# Designing a minibinder against an Anaerovibrio Rho guanine nucleotide exchange factor

The target is a Rho guanine nucleotide exchange factor from Anaerovibrio, possibly a single domain of it.

Target sequence: MYKVKVVTSGFQKDLKGKREKVAHLAEGQYHFRNNKHYVKYNDSDLDKENVIATTIKTDGGKLTIFRRGAVDTEMIFLHGEMTHTSYHTPYGPMELEINTRQLEINMDEVGGQGEIDLFYDLAVNGSPVGEYELHIKISNAGK

Starting minibinder: MSAKEKFIEAGREIAKLYGLDVKVEIDEKRQIITLDFSKNGKSVTSIAIDFSNPEKAEKQAMIYFARLAIKYNEFISFRQ

All structures and effects on binding here are computed, not measured.

## p.Ala66Met/p.Lys71Arg

Predicted affinity with p.Ala66Met/p.Lys71Arg improves over the starting design. In the binder's second helix, Ala66 only grazes the target, whereas methionine reaches target Tyr87, Met94, Leu96 and Val129. Position 71 gives up a salt bridge with target Glu20 and sits near the like-charged Arg19. Fuller hydrophobic packing probably outweighs this cost, though neither replacement is tested alone. This becomes the working design.

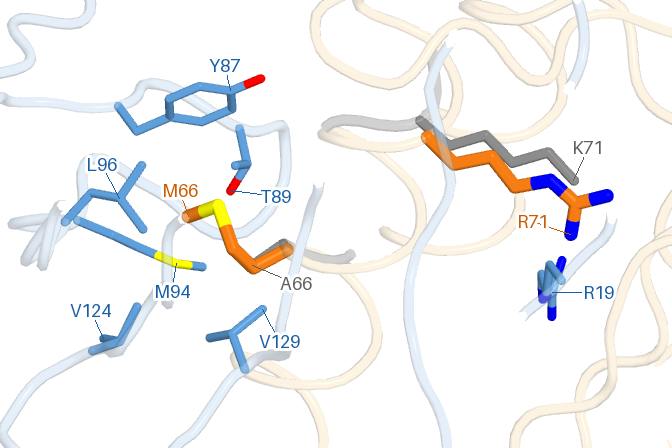
p.Ala66Met/p.Lys71Arg near target Arg19, Tyr87, Met94 and Leu96, with old side chains gray, new ones orange and target residues blue. Throughout, dashed lines are the polar contacts of just the one model drawn; the text goes by what most predictions agree on, which may be fewer bonds.

## p.Arg67Met

Here p.Arg67Met sharply lowers predicted binding. Binder Arg67, in the second helix, packs against target Val129 and hydrogen-bonds to its backbone. Methionine has neither the charge nor a side-chain donor, which may matter, but the model finds no reliable binding arrangement to inspect. Arginine stays.

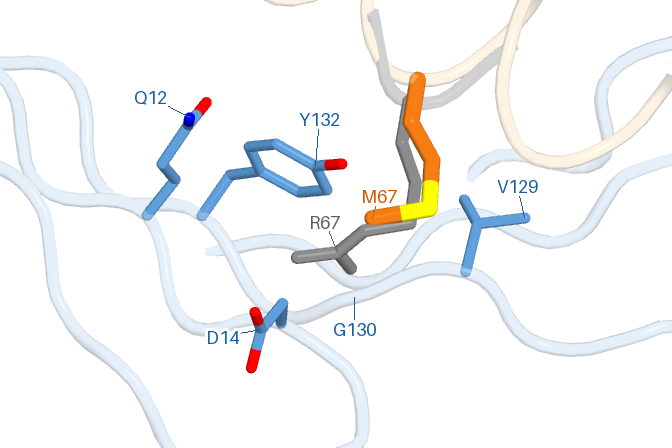
p.Arg67Met near target Asp14, Val129 and Tyr132.

## p.Ala10Tyr/p.Phe65Met/p.Gln80Phe

Under p.Ala10Tyr/p.Phe65Met/p.Gln80Phe, predicted affinity goes far down. Binder Ala10 and Phe65 lie against target Tyr91 from different helices, while terminal Gln80 has no lasting contact. A bulky tyrosine at 10 could crowd this site, but the complex is too uncertain to assign blame. The working design stands.

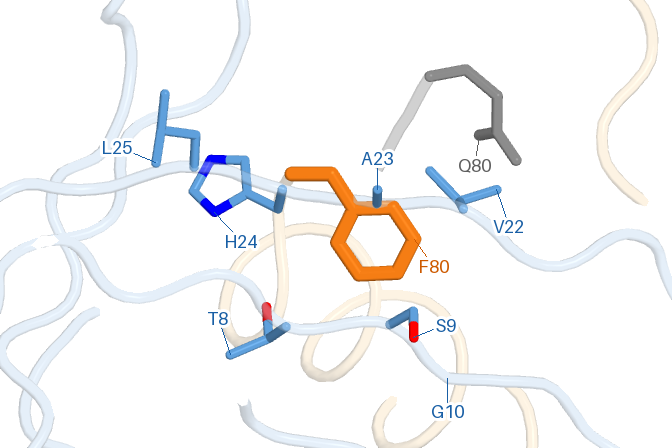
p.Gln80Phe, overlaid on the earlier design's pose, near target Thr8, Val22 and His24.

## p.Met62Leu/p.Tyr72Ser/p.Phe78Leu

With p.Met62Leu/p.Tyr72Ser/p.Phe78Leu, predicted binding falls steeply. In the working design, Met62 rests on target Met94 and Val124, Tyr72 brushes Ile52, and Phe78 in the tail covers Gly10, Phe11 and Gln12. The replacements remove aromatic surface and add branching at 62, but no dependable pose shows which matters. None is kept.

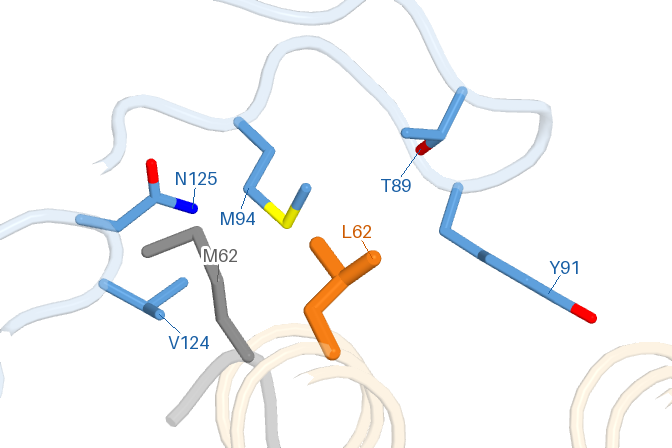
p.Met62Leu near target Tyr91, Met94 and Val124.

## p.Ile14Phe

The prediction for p.Ile14Phe is a large improvement over the working design. Both side chains pack from the first helix against Pro90 in a target loop, but a flat aromatic ring is a particularly good partner for proline. Binder Ala10 and Phe65 now reach Pro90 too, and Met66 reaches Thr89, suggesting that the loop is seated more snugly. Phe14 is carried forward.

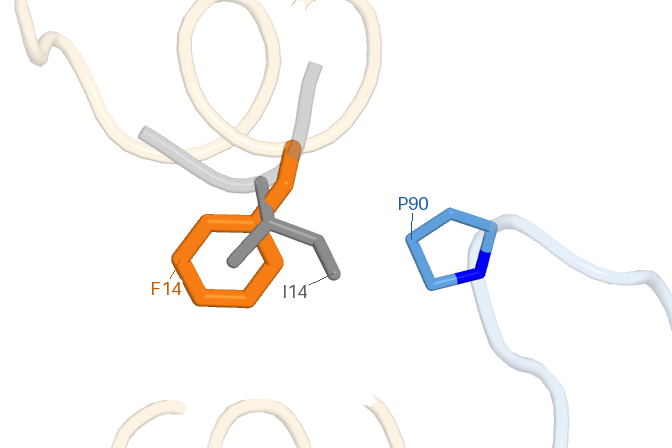
p.Ile14Phe beside target Pro90.

## p.Lys6Arg/p.Phe75Gly/p.Ser77Gly

Here p.Lys6Arg/p.Phe75Gly/p.Ser77Gly greatly lowers predicted binding. Binder position 6 only skims target Tyr91 with either residue. Phe75, ending the second helix, loses its packing on target Gln12 and Tyr132, leaving a backbone hydrogen bond to His24. Ser77 in the tail loses its hydrogen bond to target Asp43. The glycines, which strip side chains and loosen the backbone, are the likelier cause. The set is dropped.

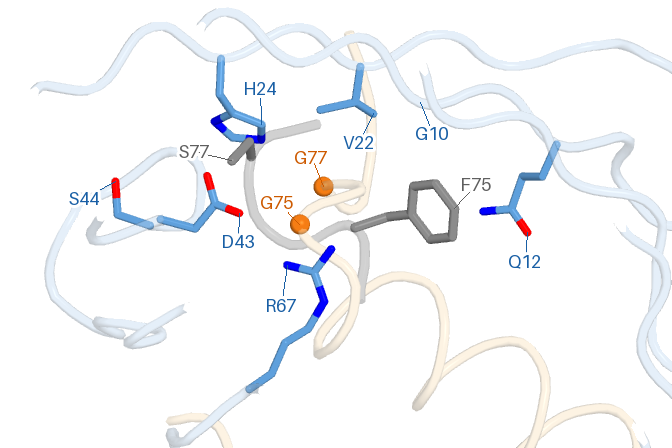
p.Phe75Gly/p.Ser77Gly near target Gln12, His24 and Asp43.

## p.Ser77Thr

Under p.Ser77Thr, predicted affinity goes down. Serine lies against target His24 and hydrogen-bonds to Asp43, while threonine packs on Val22 instead. Neighboring binder Ile76 also loses target Asp45 and Asn50. The hydroxyl survives, so the added methyl probably forces a poorer fit of the tail. Serine stays.

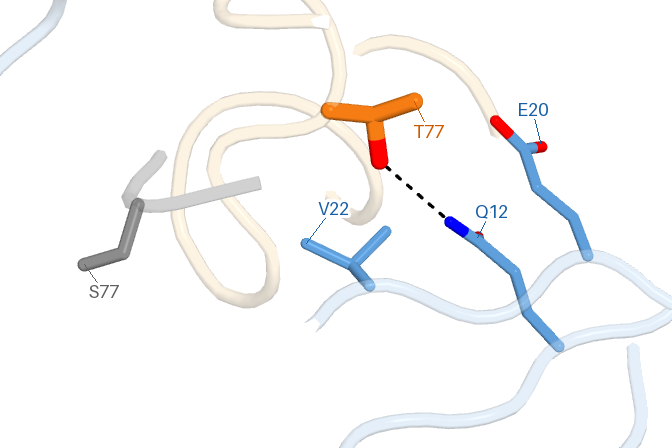
p.Ser77Thr, with the old binder overlaid on the new pose, near target Gln12, Glu20 and Val22.

## p.Phe7Trp/p.Arg67Phe/p.Glu74Ala

With p.Phe7Trp/p.Arg67Phe/p.Glu74Ala, predicted binding drops heavily. Binder Phe7 only grazes target Tyr91, and binder Arg67 packs on Val129. Glu74, late in the second helix, forms a salt bridge with the target's own Arg67 and hydrogen bonds to Thr73 and Tyr87, which alanine's side chain cannot supply. No trustworthy complex emerges to separate the effects, and the working design remains.

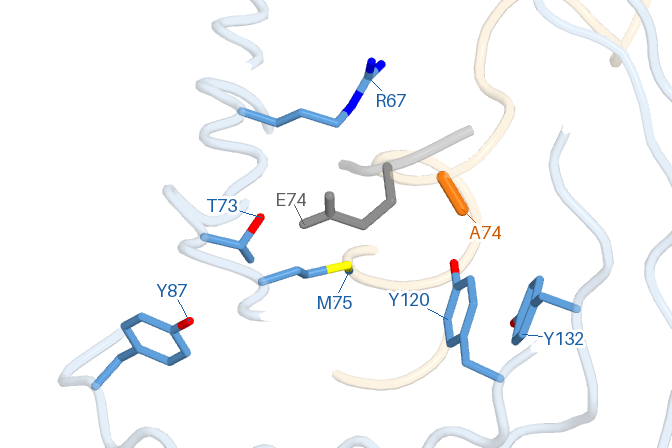
p.Glu74Ala near target Arg67, Thr73 and Tyr87.

## p.Phe75Gly/p.Ser77Gly

The prediction for p.Phe75Gly/p.Ser77Gly is a large decline from the working design. Again the ring against target Tyr132 and the hydrogen bond to Asp43 disappear, and binder Ile76 loses Asp43 and Ser44. The glycine pair is therefore enough for the loss without any change at position 6. It is not adopted.

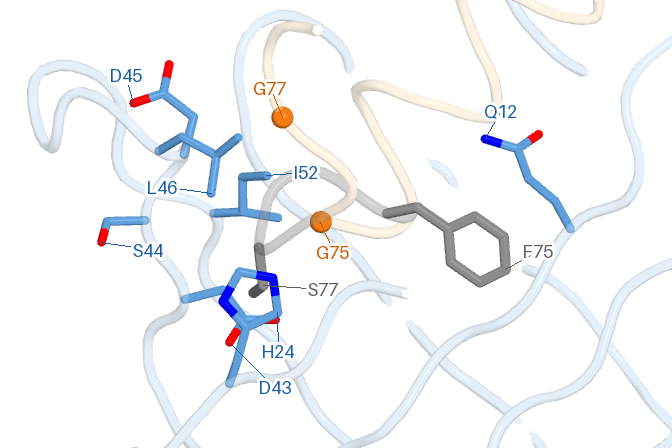
p.Phe75Gly/p.Ser77Gly near target Gln12, His24, Asp43 and Leu46.

## p.Lys6Arg/p.Met62Gln/p.Arg71Met

Here p.Lys6Arg/p.Met62Gln/p.Arg71Met raises predicted binding. Where lysine only brushed target Tyr91, Arg6 packs on it and hydrogen-bonds to its backbone. Gln62 keeps methionine's contacts with Tyr91 and Met94, and position 71 still just grazes Gln12. Binder Glu58 also gains a hydrogen bond to Tyr91, and Lys39 a salt bridge with target Asp47. A firmer hold on Tyr91 is a plausible explanation, but the credit cannot be divided. All three enter the working design.

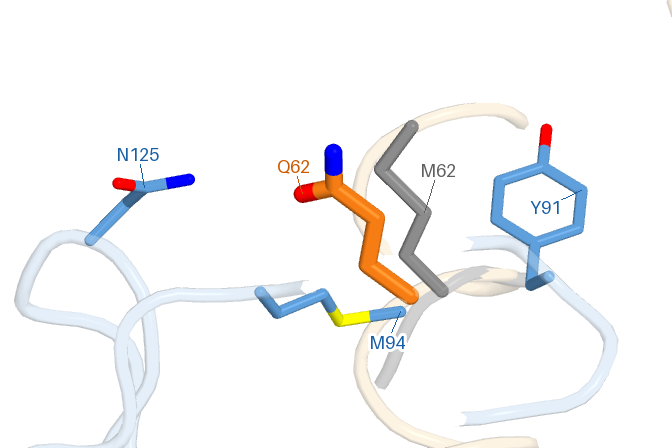
p.Met62Gln near target Tyr91, Met94 and Asn125.

## p.Glu74Trp/p.Ser77Gly

Under p.Glu74Trp/p.Ser77Gly, predicted affinity goes down sharply. Tryptophan reaches target Ile65 and Phe77 and hydrogen-bonds to Tyr120, but forfeits the salt bridge with target Arg67 and the bonds to Thr73 and Tyr87. Gly77 loses serine's bonds to target Asp43 and the Ser44 backbone. The added packing apparently cannot repay these polar losses, and neither replacement is kept.

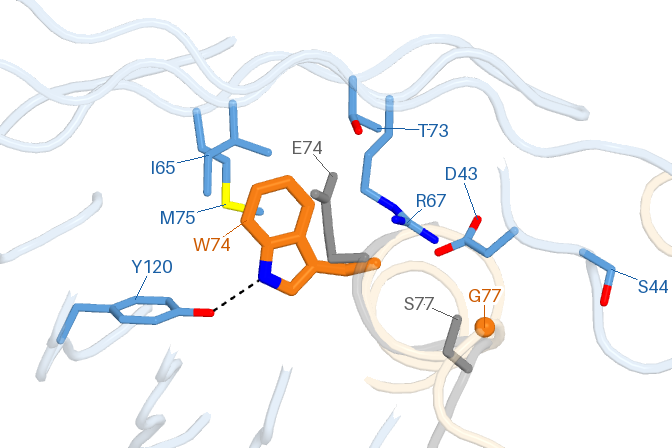
p.Glu74Trp/p.Ser77Gly near target Asp43, Ser44, Arg67 and Tyr120.

## p.Arg6Tyr/p.Phe75Tyr

With p.Arg6Tyr/p.Phe75Tyr, predicted binding falls a long way. Tyr6 still packs on target Tyr91, but its hydrogen bond moves to the Pro90 backbone, and binder Glu58 loses its bond to Tyr91. Tyr75 keeps target Tyr132, trades Gly10 for Val22 and hydrogen-bonds to Tyr120. These modest shifts do not clearly explain so large a loss. The working design is unchanged.

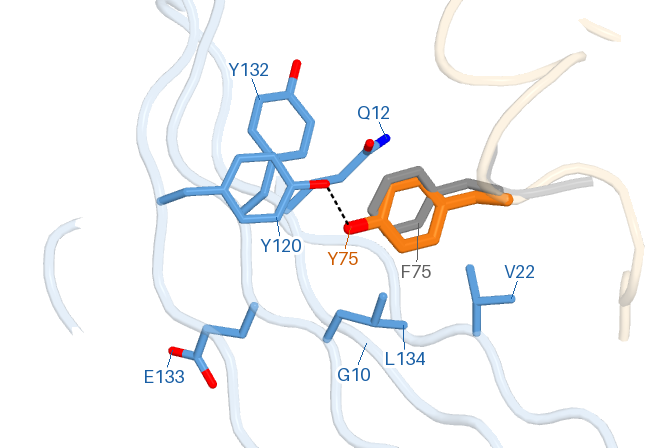
p.Phe75Tyr near target Gly10, Val22, Tyr120 and Tyr132.

## p.Ile63Val

The prediction for p.Ile63Val shows no real departure from the working design. Isoleucine in the second helix packs on target Ser127, while the shorter valine only skims Val124, Ser127, Pro128 and Val129. This contact seems to contribute little. Ile63 is retained.

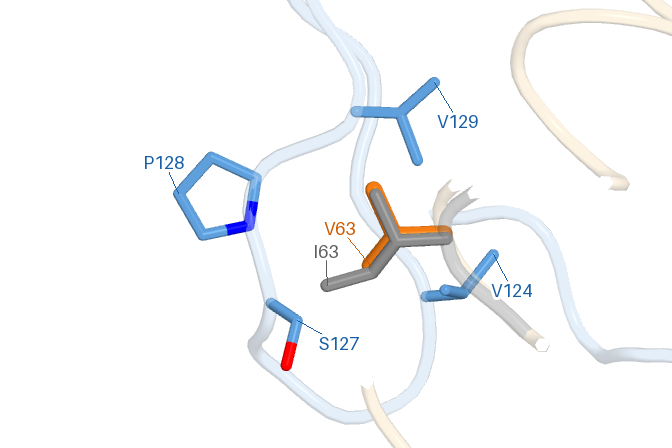
p.Ile63Val near target Val124, Ser127, Pro128 and Val129.

## p.Arg67Gln/p.Glu74Trp

Here p.Arg67Gln/p.Glu74Trp strongly lowers predicted binding. Binder Gln67 preserves the hydrogen bond to the target Val129 backbone and adds packing on Leu15, though it lacks arginine's charge. Trp74 again trades the salt bridge for hydrophobic contacts, making it the likelier culprit. Both are set aside.

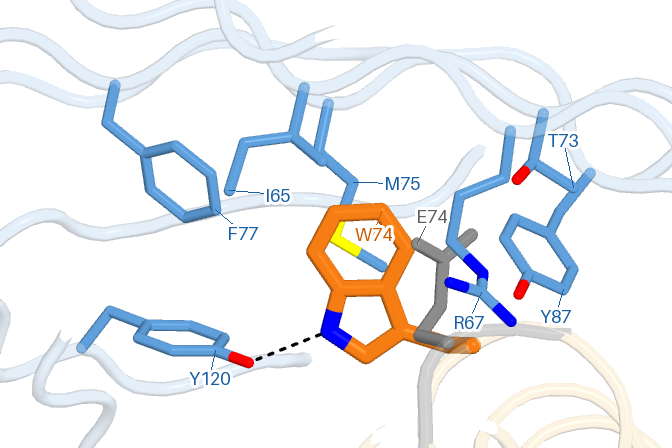
p.Glu74Trp near target Ile65, Arg67, Phe77 and Tyr120.

## p.Ile63Val/p.Met71Arg/p.Glu74Trp

Under p.Ile63Val/p.Met71Arg/p.Glu74Trp, predicted affinity goes far down. Val63 packs on target Ser127 and Val129, Arg71 loses even the light touch on Gln12, and Trp74 gives up glutamate's polar contacts. The binder shifts, pulling Met66 off target Tyr87 and Thr89. Since Val63 alone is neutral, suspicion falls mainly on tryptophan. The working design stands.

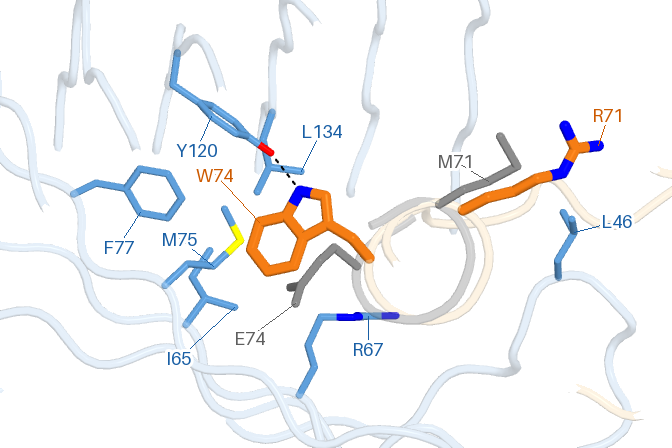
p.Met71Arg/p.Glu74Trp near target Ile65, Arg67, Met75 and Tyr120.

## p.Arg6Gly/p.Met66Ile/p.Arg67His

With p.Arg6Gly/p.Met66Ile/p.Arg67His, predicted binding drops steeply. Gly6 loses the packing and hydrogen bond at target Tyr91. The shorter, branched Ile66 keeps target Met94, Leu96, Val124 and Val129 but misses Tyr87 and Thr89. His67 leaves Val129 for target Asp14 and Tyr132. Each loss could contribute, and none of these replacements is adopted.

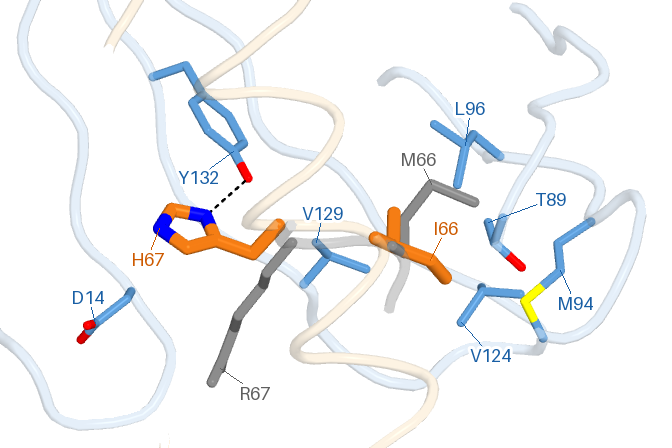
p.Met66Ile/p.Arg67His near target Asp14, Thr89, Val129 and Tyr132.

## p.Glu74Trp

The prediction for p.Glu74Trp alone is a large decline from the working design. The ring packs on target Ile65, Arg67, Met75 and Phe77, but the salt bridge and hydrogen bonds vanish. At the far end of the interface, binder Arg6 and Glu58 lose their bonds to Tyr91. This replacement could by itself account for the losses in the earlier designs containing it. Glu74 stays.

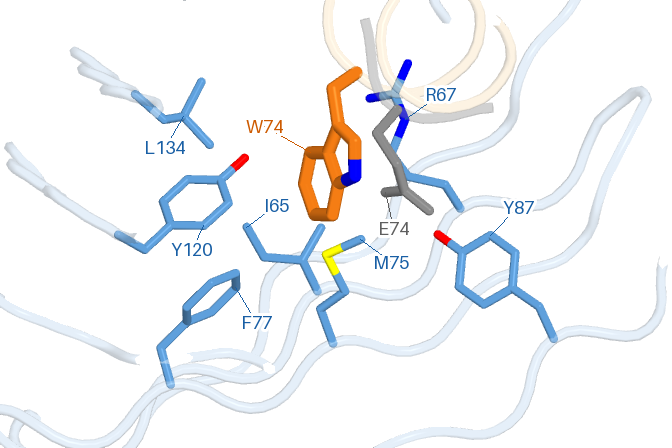
p.Glu74Trp near target Ile65, Arg67, Met75 and Phe77.

## The final design

The best design is the one formed by p.Lys6Arg/p.Met62Gln/p.Arg71Met. Overall it differs from the start by p.Lys6Arg/p.Ile14Phe/p.Met62Gln/p.Ala66Met/p.Lys71Met. Its predicted binding is far stronger, and its interface is modelled with confidence.

Final sequence: MSAKERFIEAGREFAKLYGLDVKVEIDEKRQIITLDFSKNGKSVTSIAIDFSNPEKAEKQAQIYFMRLAIMYNEFISFRQ

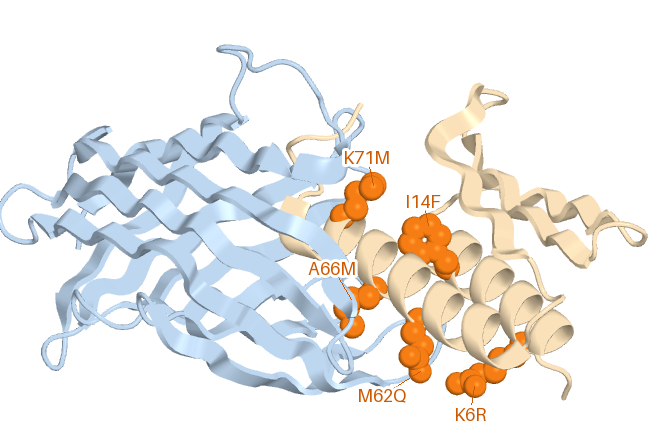
The final complex, with the target pale blue, the binder pale orange and side chains that differ from the start as orange spheres.

## What this target wants from a binder

The predictions favor enclosing the target's Pro90–Tyr91 loop. An aromatic ring at binder position 14 is the clearest single gain, with Ala10, Glu58 and Phe65 around the loop and Arg6 bonding to its backbone. The hydrophobic patch around target Tyr87, Met94, Leu96 and Val129 appears to suit a long, flexible Met66, with Ile70 packing alongside. Arg6 and Met66 both arrive with other replacements, so their individual value is less certain.

The predictions also favor keeping the polar anchors: binder Glu74 against target Arg67, Thr73 and Tyr87, binder Arg67 at the Val129 backbone, and a small Ser77 at Asp43. Phe75 is the favored partner for target Tyr132, while position 63 accepts isoleucine or valine.

They disfavor tryptophan at 74, methionine at 67, threonine at 77 and paired glycines at 75 and 77. On this target, extra hydrophobic bulk appears to help where it fills out a nonpolar contact, and to hurt where it displaces a well-placed charge or hydrogen bond.